Side-chain changes in a nanobody against a Bradyrhizobium response regulator

Target, a response regulator receiver domain-containing protein from Bradyrhizobium: MAIDRAPKFIGRPAFSPLRFGDLRTSQGLSPVTIPFIAVVDDDEALCSSLVDLMRSIGYRAEPFASAEAFLVSPNRFGLHCIIADIHMPGMGGLNLLRALHEQGIVTPVVLITALTDKHLDEEAASRGALCLLRKPFEISSLLDHIDRSLRQ

Starting nanobody: QVQLVESGGGLVQAGGSLRLSCAASRYIFGNNIMAWFRRAPGKEREFVAAIPGFNGWTYYADSVKGRFTISRDHAKNTVSLQMNSLRPEDTAVYYCAISDLRYVSSEAEDYDYWGQGTRVTVSA

Modelled complex:
Amino acid sequence: MAIDRAPKFIGRPAFSPLRFGDLRTSQGLSPVTIPFIAVVDDDEALCSSLVDLMRSIGYRAEPFASAEAFLVSPNRFGLHCIIADIHMPGMGGLNLLRALHEQGIVTPVVLITALTDKHLDEEAASRGALCLLRKPFEISSLLDHIDRSLRQ
Amino acid sequence: QVQLVESGGGLVQAGGSLRLSCAASRYIFGNNIMAWFRRAPGKEREFVAAIPGFNGWTYYADSVKGRFTISRDHAKNTVSLQMNSLRPEDTAVYYCAISDLRYVSSEAEDYDYWGQGTRVTVSA
């Protein structure tokens, strides 16, 4: 039995999560890791296109139609980057950031949005998002942000 | 390899304050999680506080929340723990540790590098 004392910020996943890699000296060599990307967006067509794009460049990727579906996935602990829409039915991307904080998940989040409100950039940054991209966004810009989150 | 050196420990009366510091031999604030653990005599190491290098989110054990503050200084490549309203039960050796996981863990085995510790003694 696991005593689930899941404090708001701490959890131990049931599987071996992805690591950034460069501090693990006990193995003698850095392990080869394939980046694992989550796409959280209720727009099925965009979500599918982004997952296909990630897979086409050699990444693992998983789609989620809602923030709630993502937050119960066992894979949420092993992600290298999360792409999330701000406006979704139910929980939006800004509240998803708060939920990630409460679960202790510190994976970088790229927020995307069709909204034009100027204050969203500041709000996204204050909540710890890596960046905010407005739709339609350039694929090269998205890939650059993901690349930087993978490197350090 | 990264080397971690803690400092700032000492003897203090209950109700007092101490500030611990952890210096790292190389830059550590990218995709790493820095944490403080402590070990009281006869007990296992327990989680105290953590701060990811990527963002400014902070995490605290319930026993220290509101009294301790973890912070970082990118320019000095240090992590600090401000300890206020100290109690005798805070007496322990305090350790700085680093993990490269994508989530904050309260389990010591999830941290890859450790300092040698600094002793804090809180007298009644």
């Amino acid at each position: 039995m696991a005593i689930d004392r899941a404090p708001k910020f701490i959890g131990r996943p049931a599987f071996s999560p992805l690591r950034f890699g460069d501090l693990r000296t006990s193995q003698g060599l850095s392990p080869v890791t394939i980046p694992f990307i989550a796409v959280v967006d209720d727009d099925e067509a965009l979500c599918s296109s982004l997952v296909d794009l990630m897979r086409s460049i050699g990444y693992r990727a998983e789609p989620f139609a809602s923030a709630e579906a993502f937050l119960v996935s066992p894979n949420r602990f092993g992600l290298h980057c999360i792409i999330a829409d701000i406006h979704m039915p139910g929980m939006g991307g800004l509240n998803l950031l708060r939920a990630l904080h409460e679960q202790g998940i510190v994976t970088p989040v790229v927020l995307i949005t069709a909204l034009t409100d100027k204050h969203l950039d500041e709000e996204a940054a204050s909540r710890g998002a890596l960046c905010l991209l407005r739709k339609p966004f350039e694929i090269s810009s998205l890939l650059d942000h993901i690349d930087r989150s993978l490197r350090q | 390899q990264v080397q971690l050196v803690e400092s700032g420990g000492g003897l203090v009366q209950a109700g007092g304050s101490l500030r611990l510091s952890c210096a790292a031999s190389r830059y550590i604030f990218g995709n790493n999680i820095m944490a403080w653990f402590r070990r009281a005599p006869g007990k296992e190491r327990e989680f105290v506080a953590a701060i990811p290098g990527f963002n400014g989110w902070t995490y605290y054990a319930d026993s220290v929340k509101g009294r301790f503050t973890i912070s970082r200084d990118h320019a000095k490549n240090t992590v600090s723990l401000q300890m206020n309203s100290l109690r005798p039960e805070d007496t322990a050796v305090y350790y700085c540790a680093i993990s490269d996981l994508r989530y904050v863990s309260s389990e010591a085995e999830d941290y890859d590098y450790w300092g040698q510790g600094t002793r804090v003694t809180v007298s009644a």

The site included a loop near the target's N terminus, around Arg12 to Asp22, a surface running from Leu97 to Pro108, and residues near the C terminus. Numbering is sequential along each chain and follows no antibody scheme. All structures and outcomes here were computed, not measured. Each mutant was built on the best design so far, called the reference, and compared with it.

Met34Leu, in CDR1, ranked about level with the starting design. Neither side chain made steady contact with the target, and although binder Trp57 picked up target Leu97, the change was not kept.

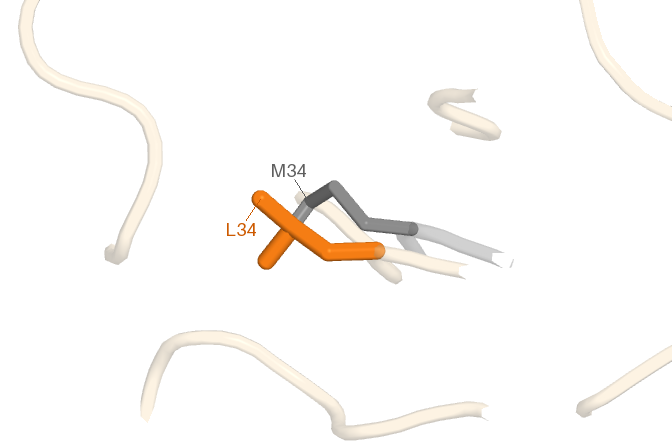
Met34Leu with no target residue near enough to draw; close-ups show the old side chain in gray, the new in orange and any target residues in blue. The close-ups each come from a single predicted structure, whose polar contacts are dashed; some don't hold up in repeat predictions, and the text doesn't count them.

Ile28Thr, also in CDR1, made no appreciable difference in silico. The position had no lasting target contact with either a hydrophobic or a polar side chain, and the reference stayed as it was.

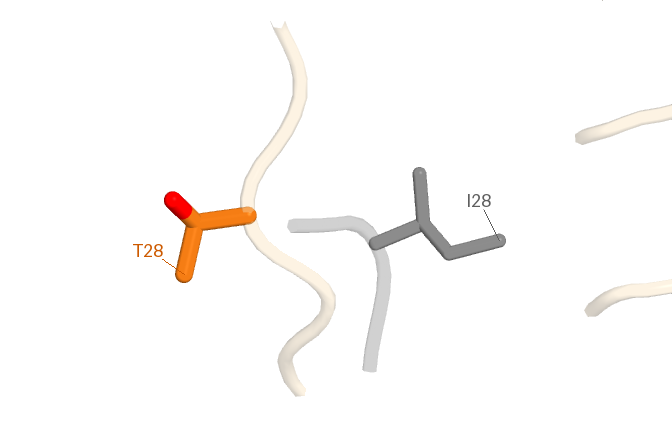
Ile28Thr, with the old binder laid onto the new pose and no target residue in range.

Asp100Asn, in CDR3, outperformed the reference in silico and replaced it. Binder Asp100 had formed a salt bridge with target Arg19 and touched target Phe20, Gly21 and Leu23. Asn hydrogen-bonded to Arg19 instead, kept the main-chain pairing with Phe20, and bonded to the Phe20 backbone in place of that of Gly21. A neutral amide may have suited a loop that also carried the acidic target Asp22.

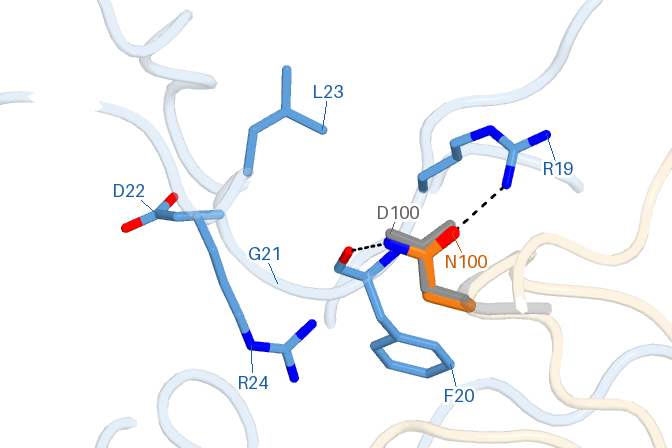
Asp100Asn beside the target loop from Arg19 to Arg24.

Ile28Thr/Tyr59Phe/Asn100Arg ranked better, and all three changes were carried forward. Binder Arg100 kept the main-chain bond to target Phe20 and formed a salt bridge with target Asp22, despite lying near the like charge of target Arg19. In CDR2, Phe59 gave up tyrosine's hydrogen bond to the target His101 backbone but added target Val106 to its packing against His101 and Gly104. Binder Thr28 stayed out of contact, while binder Thr58 and Arg102 gained hydrogen bonds to target His101 and His80, respectively. The gain could not be assigned to any one change.

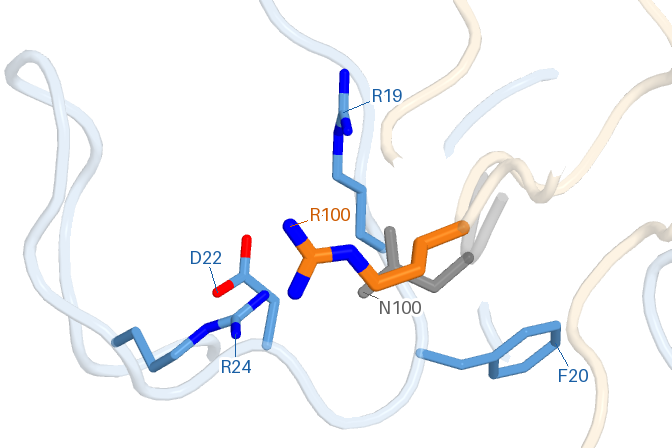
Asn100Arg with target Arg19, Phe20, Asp22 and Arg24.

Asn31Tyr/Asn55Thr/Arg100Glu was computed to be unfavorable and was dropped. Binder Tyr31 lay against target Leu130, Arg148 and Ser149 but lacked asparagine's hydrogen bonds to the target's C-terminal stretch. Binder Thr55 only grazed the surface. Glu100 lost the bonds to target Phe20 and Asp22, possibly through repulsion from the aspartate, though the other changes could have shared the blame.

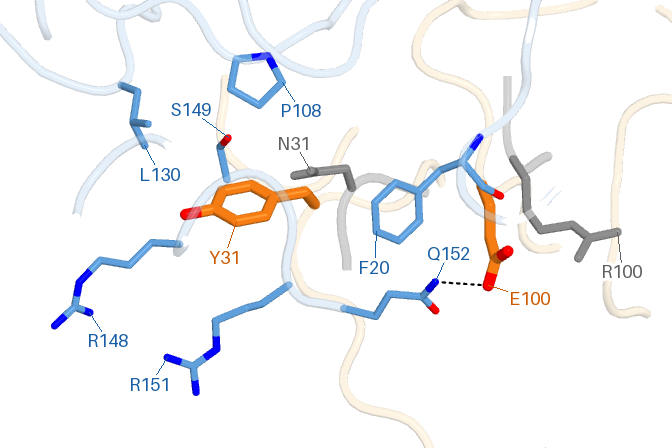
Asn31Tyr and Arg100Glu with target residues including Phe20, Leu130, Arg148, Ser149 and Gln152.

Arg102Lys, in CDR3, was neither superior nor inferior by the score and was not adopted. Lysine kept the main-chain bond to target Val106 and rested on target Thr107 instead of Phe20 and His80. The pose shifted, and binder Asp110 lost its salt bridge with target Arg12. The particular contacts of arginine therefore seemed replaceable.

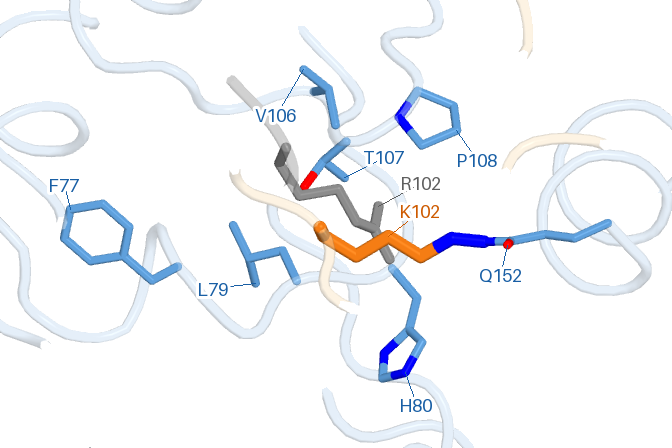
Arg102Lys near target Phe77, His80, Val106 and Thr107.

With Glu107Gln, further along CDR3, the ranking hardly moved and the reference stood. Glutamate had only brushed target Arg12, and glutamine had no steady partner. Binder Arg102 traded its hydrogen bond to the target His80 backbone for bonds to the backbone of target Leu18 and Arg19.

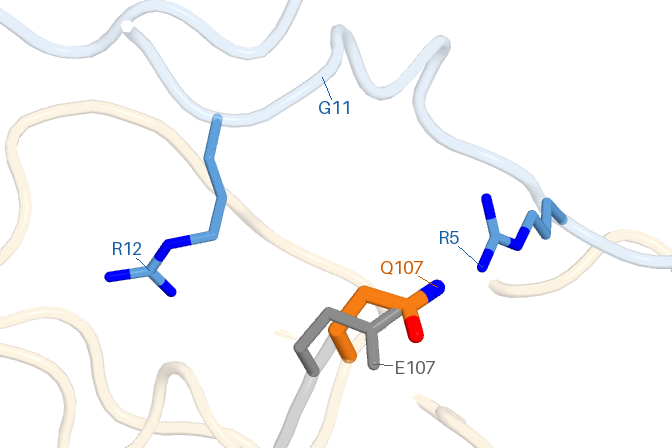
Glu107Gln with target Arg5, Gly11 and Arg12.

Asn55Ser/Arg100Lys/Val104Leu underperformed badly in silico and was discarded. Binder Lys100 held none of arginine's contacts, so a positive charge was not enough to engage the target loop in this mutant. Binder Ser55 loosened from target Gly128, while binder Leu104 kept its main-chain bond to target Gly104 and packed against it. Binder Trp57 also lost target Leu97, Leu100 and Val106, so the disturbance reached beyond the changed positions.

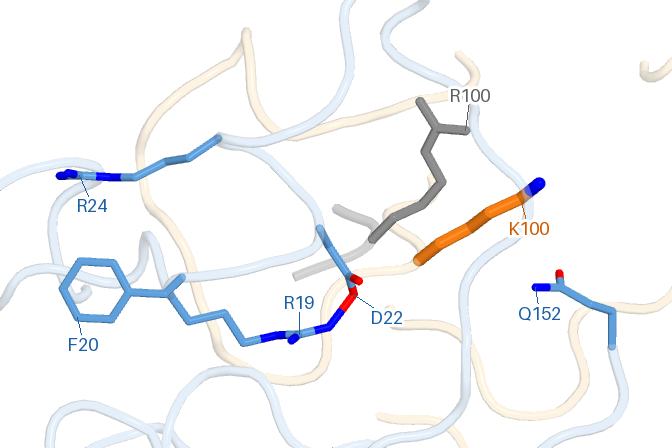
Arg100Lys with target Arg19, Phe20, Asp22, Arg24 and Gln152.

Glu107Asp was computed to be neutral and was left out. The shorter acid skimmed target Arg12 just as glutamate had. Binder Arg102 lost its hydrogen bond to target His80 at no evident cost.

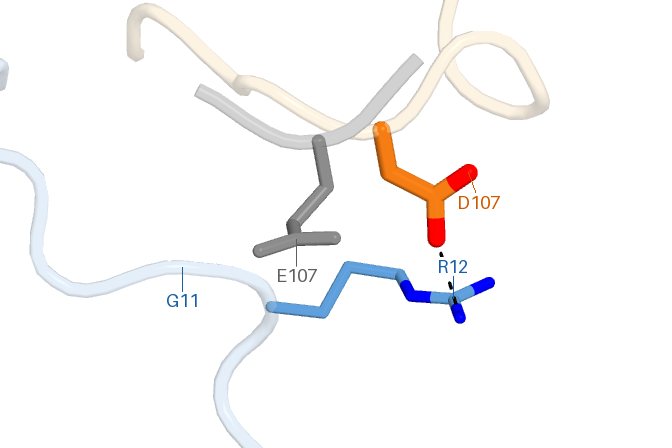
Glu107Asp beside target Gly11 and Arg12.

Trp57Arg/Arg100Gly/Asp112Lys was expected to reduce affinity greatly and was rejected. In CDR2, Arg57 still reached target His101 and Arg127, but lost the indole's hydrophobic contacts with target Leu97, Leu100 and Val106. Binder Gly100 scarcely met the target loop, and Lys112 exchanged a salt bridge with target Arg19 for contact with target Leu23. The pose moved, and the costs of these losses could not be separated.

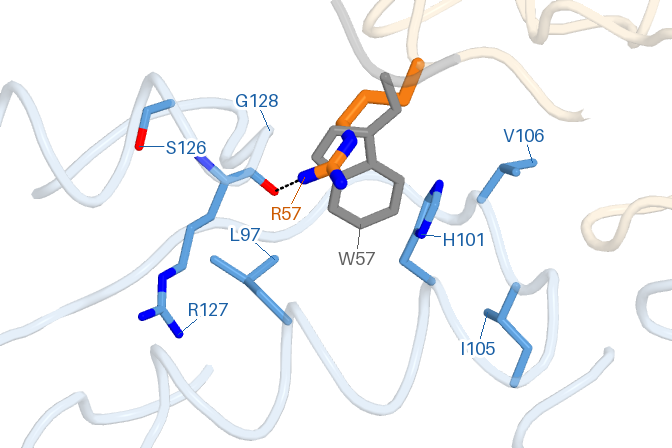
Trp57Arg among target Leu97, His101, Val106, Arg127 and Gly128.

Gly30Met, in CDR1, ranked much like the reference, which was retained. Methionine made only the glancing contact with target Gln152 that glycine had, so its extra bulk apparently found nothing to fill.

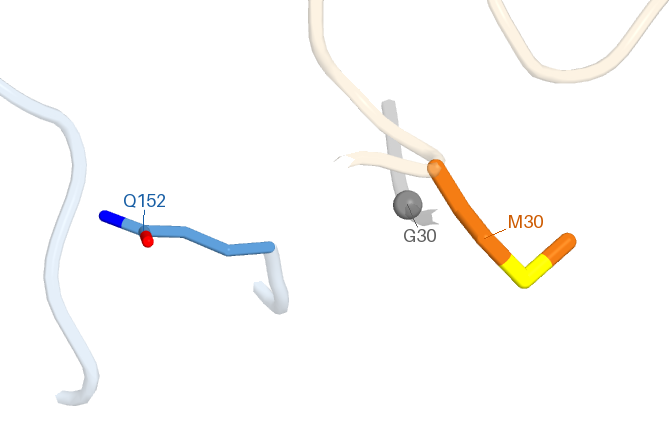
Gly30Met beside target Gln152.

Gly56Asp, in CDR2, was superior by the score and became the reference. Neither residue contacted the target steadily, so the contacts did not explain the gain. Replacing a flexible glycine might have steadied the loop next to binder Trp57, but that is conjecture.

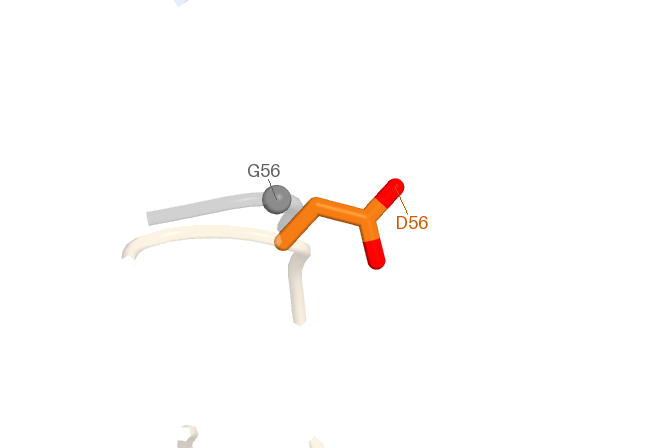
Gly56Asp, with no target residue close enough to show.

Arg100Gly/Glu107Pro/Ala108Gly ranked far worse and was not kept. No reliable pose was predicted, leaving no new contacts to read. The mutant removed the side chain that had lain against target Arg19 and Asp22, and the added glycines and proline may also have reshaped CDR3.

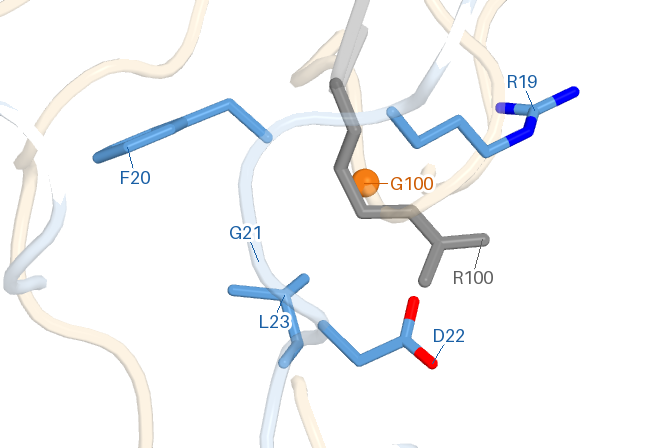
Arg100Gly, laid onto the earlier design's pose, with target Arg19 through Leu23.

Glu107Asp, now made on the reference carrying Asp56, again came out about even and was not taken up. A faint contact with target Arg5 disappeared and the pose shifted, with binder Tyr103 gaining target Arg12 and binder Leu101 losing target Pro17. Binder position 107 appeared to contribute little.

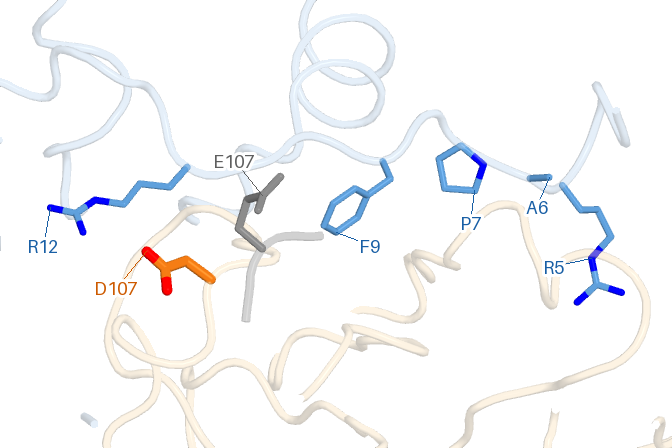
Glu107Asp with target Arg5, Ala6, Pro7, Phe9 and Arg12.

Trp57Arg alone was computed to be strongly unfavorable, so tryptophan stayed. It had packed against target Leu97, Leu100, His101, Val106 and Gly128 and hydrogen-bonded to the target Arg127 backbone, whereas the mutant could not be placed with confidence. A flexible, charged side chain was probably a poor substitute for a broad ring on this largely nonpolar patch.

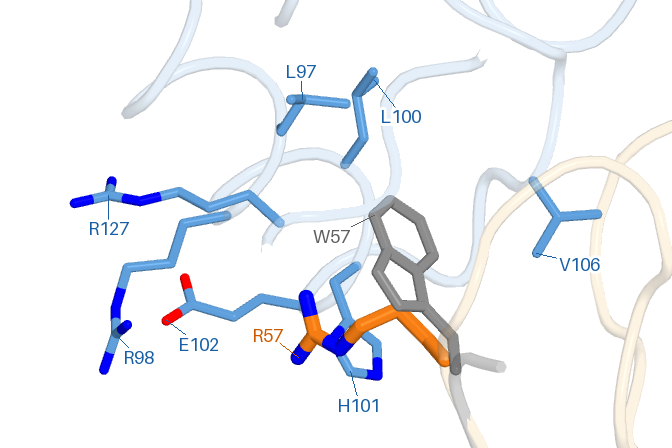
Trp57Arg, laid onto the earlier design's pose, near target Leu97, Leu100, His101, Val106 and Arg127.

Arg102Gly was far inferior by the score and was set aside. In a shifted pose, glycine kept the main-chain bond to target Val106 and added bonding to target Thr107, but the packing against target Phe20, His80 and Thr107 was gone. Since lysine had been tolerated, the position seemed to need a long or positively charged side chain, or a backbone less flexible than glycine's.

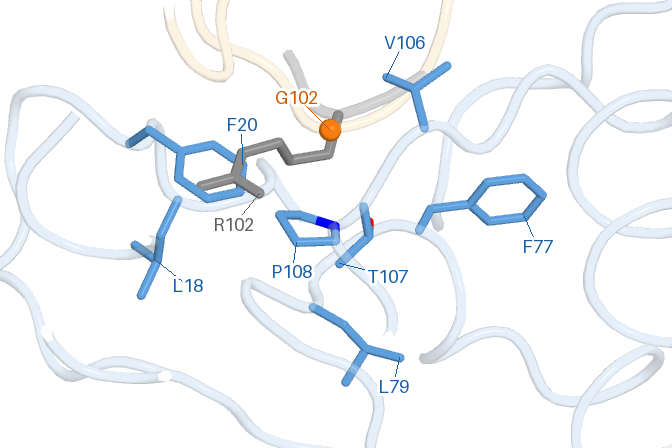
Arg102Gly near target Phe20, Phe77, Val106 and Thr107.

Val104Asn, in CDR3, underperformed by a wide margin in silico and was dropped. Valine's only steady contact had been a main-chain bond to target Gly104, and the mutant gave no dependable pose. Asparagine could in principle make the same bond, so the contacts left the result unexplained. The branched, nonpolar valine may have helped hold the loop in shape.

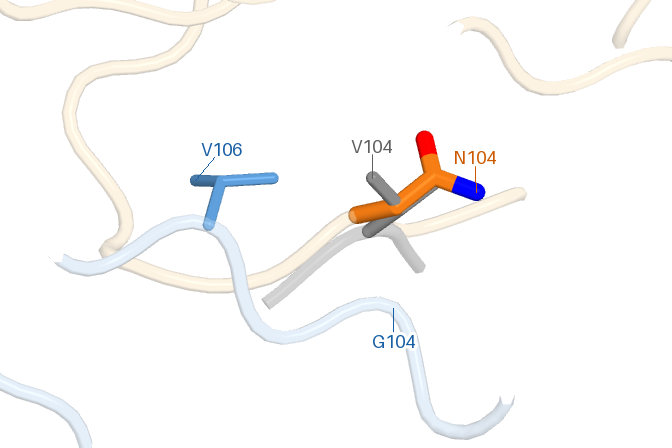
Val104Asn with target Gly104 and Val106.

Pro52Tyr/Tyr103Leu/Tyr113Ile was expected to reduce affinity sharply and did not replace the reference. In CDR2, Tyr52 stayed against target Val106 and hydrogen-bonded to its backbone. In CDR3, Leu103 kept target Phe77 and Ile105 but swapped Pro17 for Gly104, and position 113 remained out of contact. The pose shifted, with binder Phe54 leaving target Pro108 and binder Phe59 leaving target Val106. New contacts near the target's N terminus evidently did not compensate, and no single change could be blamed.

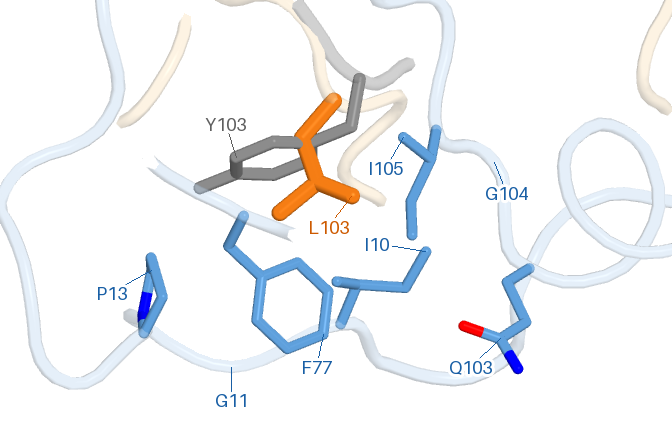
Tyr103Leu near target Pro13, Phe77, Gly104 and Ile105.

The best design overall carried Ile28Thr/Gly56Asp/Tyr59Phe/Asp100Arg. It ranked far better than the start, and its interface was predicted with confidence.

Final nanobody: QVQLVESGGGLVQAGGSLRLSCAASRYTFGNNIMAWFRRAPGKEREFVAAIPGFNDWTFYADSVKGRFTISRDHAKNTVSLQMNSLRPEDTAVYYCAISRLRYVSSEAEDYDYWGQGTRVTVSA

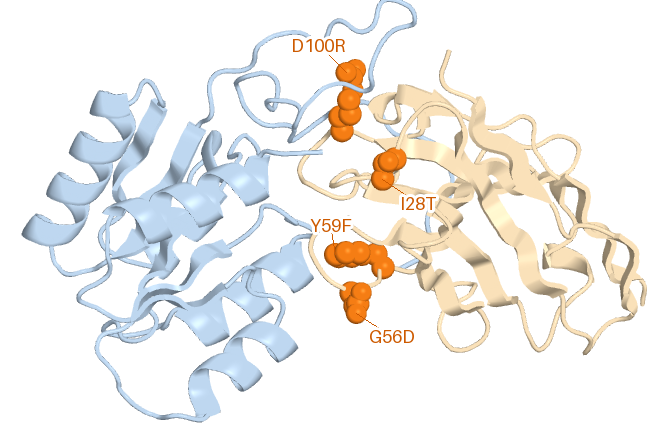
The whole final complex, with the target in pale blue, the binder in pale orange and side chains that differ from the start as orange spheres.

Against this target, the predictions favored a nonpolar binder face around target His101 and Val106. Binder Trp57 had the clearest support, with Ile33, Pro52 and Phe59 also covering Val106 and Phe54 resting on target Pro108. Next to the tryptophan, aspartate was preferred to glycine at binder position 56, despite making no steady contact.

In CDR3, they favored main-chain bonds from binder positions 100, 102 and 104 to target Phe20, Val106 and Gly104, respectively. At 100, asparagine beat aspartate, and arginine reaching target Asp22 belonged to the best combination. Position 102 took arginine or lysine, and 104 did best as valine. Binder Tyr103 lay against target Pro17, Phe77 and Ile105, while binder Asp110 and Asp112 paired with target Arg12 and Arg19, though none of those binder residues was changed alone.

The changes to avoid, by these predictions, were Trp57Arg, Arg102Gly and Val104Asn. Glutamate, lysine and glycine at binder position 100 were also suspect, but appeared only alongside other changes. The single changes tried at binder positions 28, 30, 34 and 107 offered no computed benefit.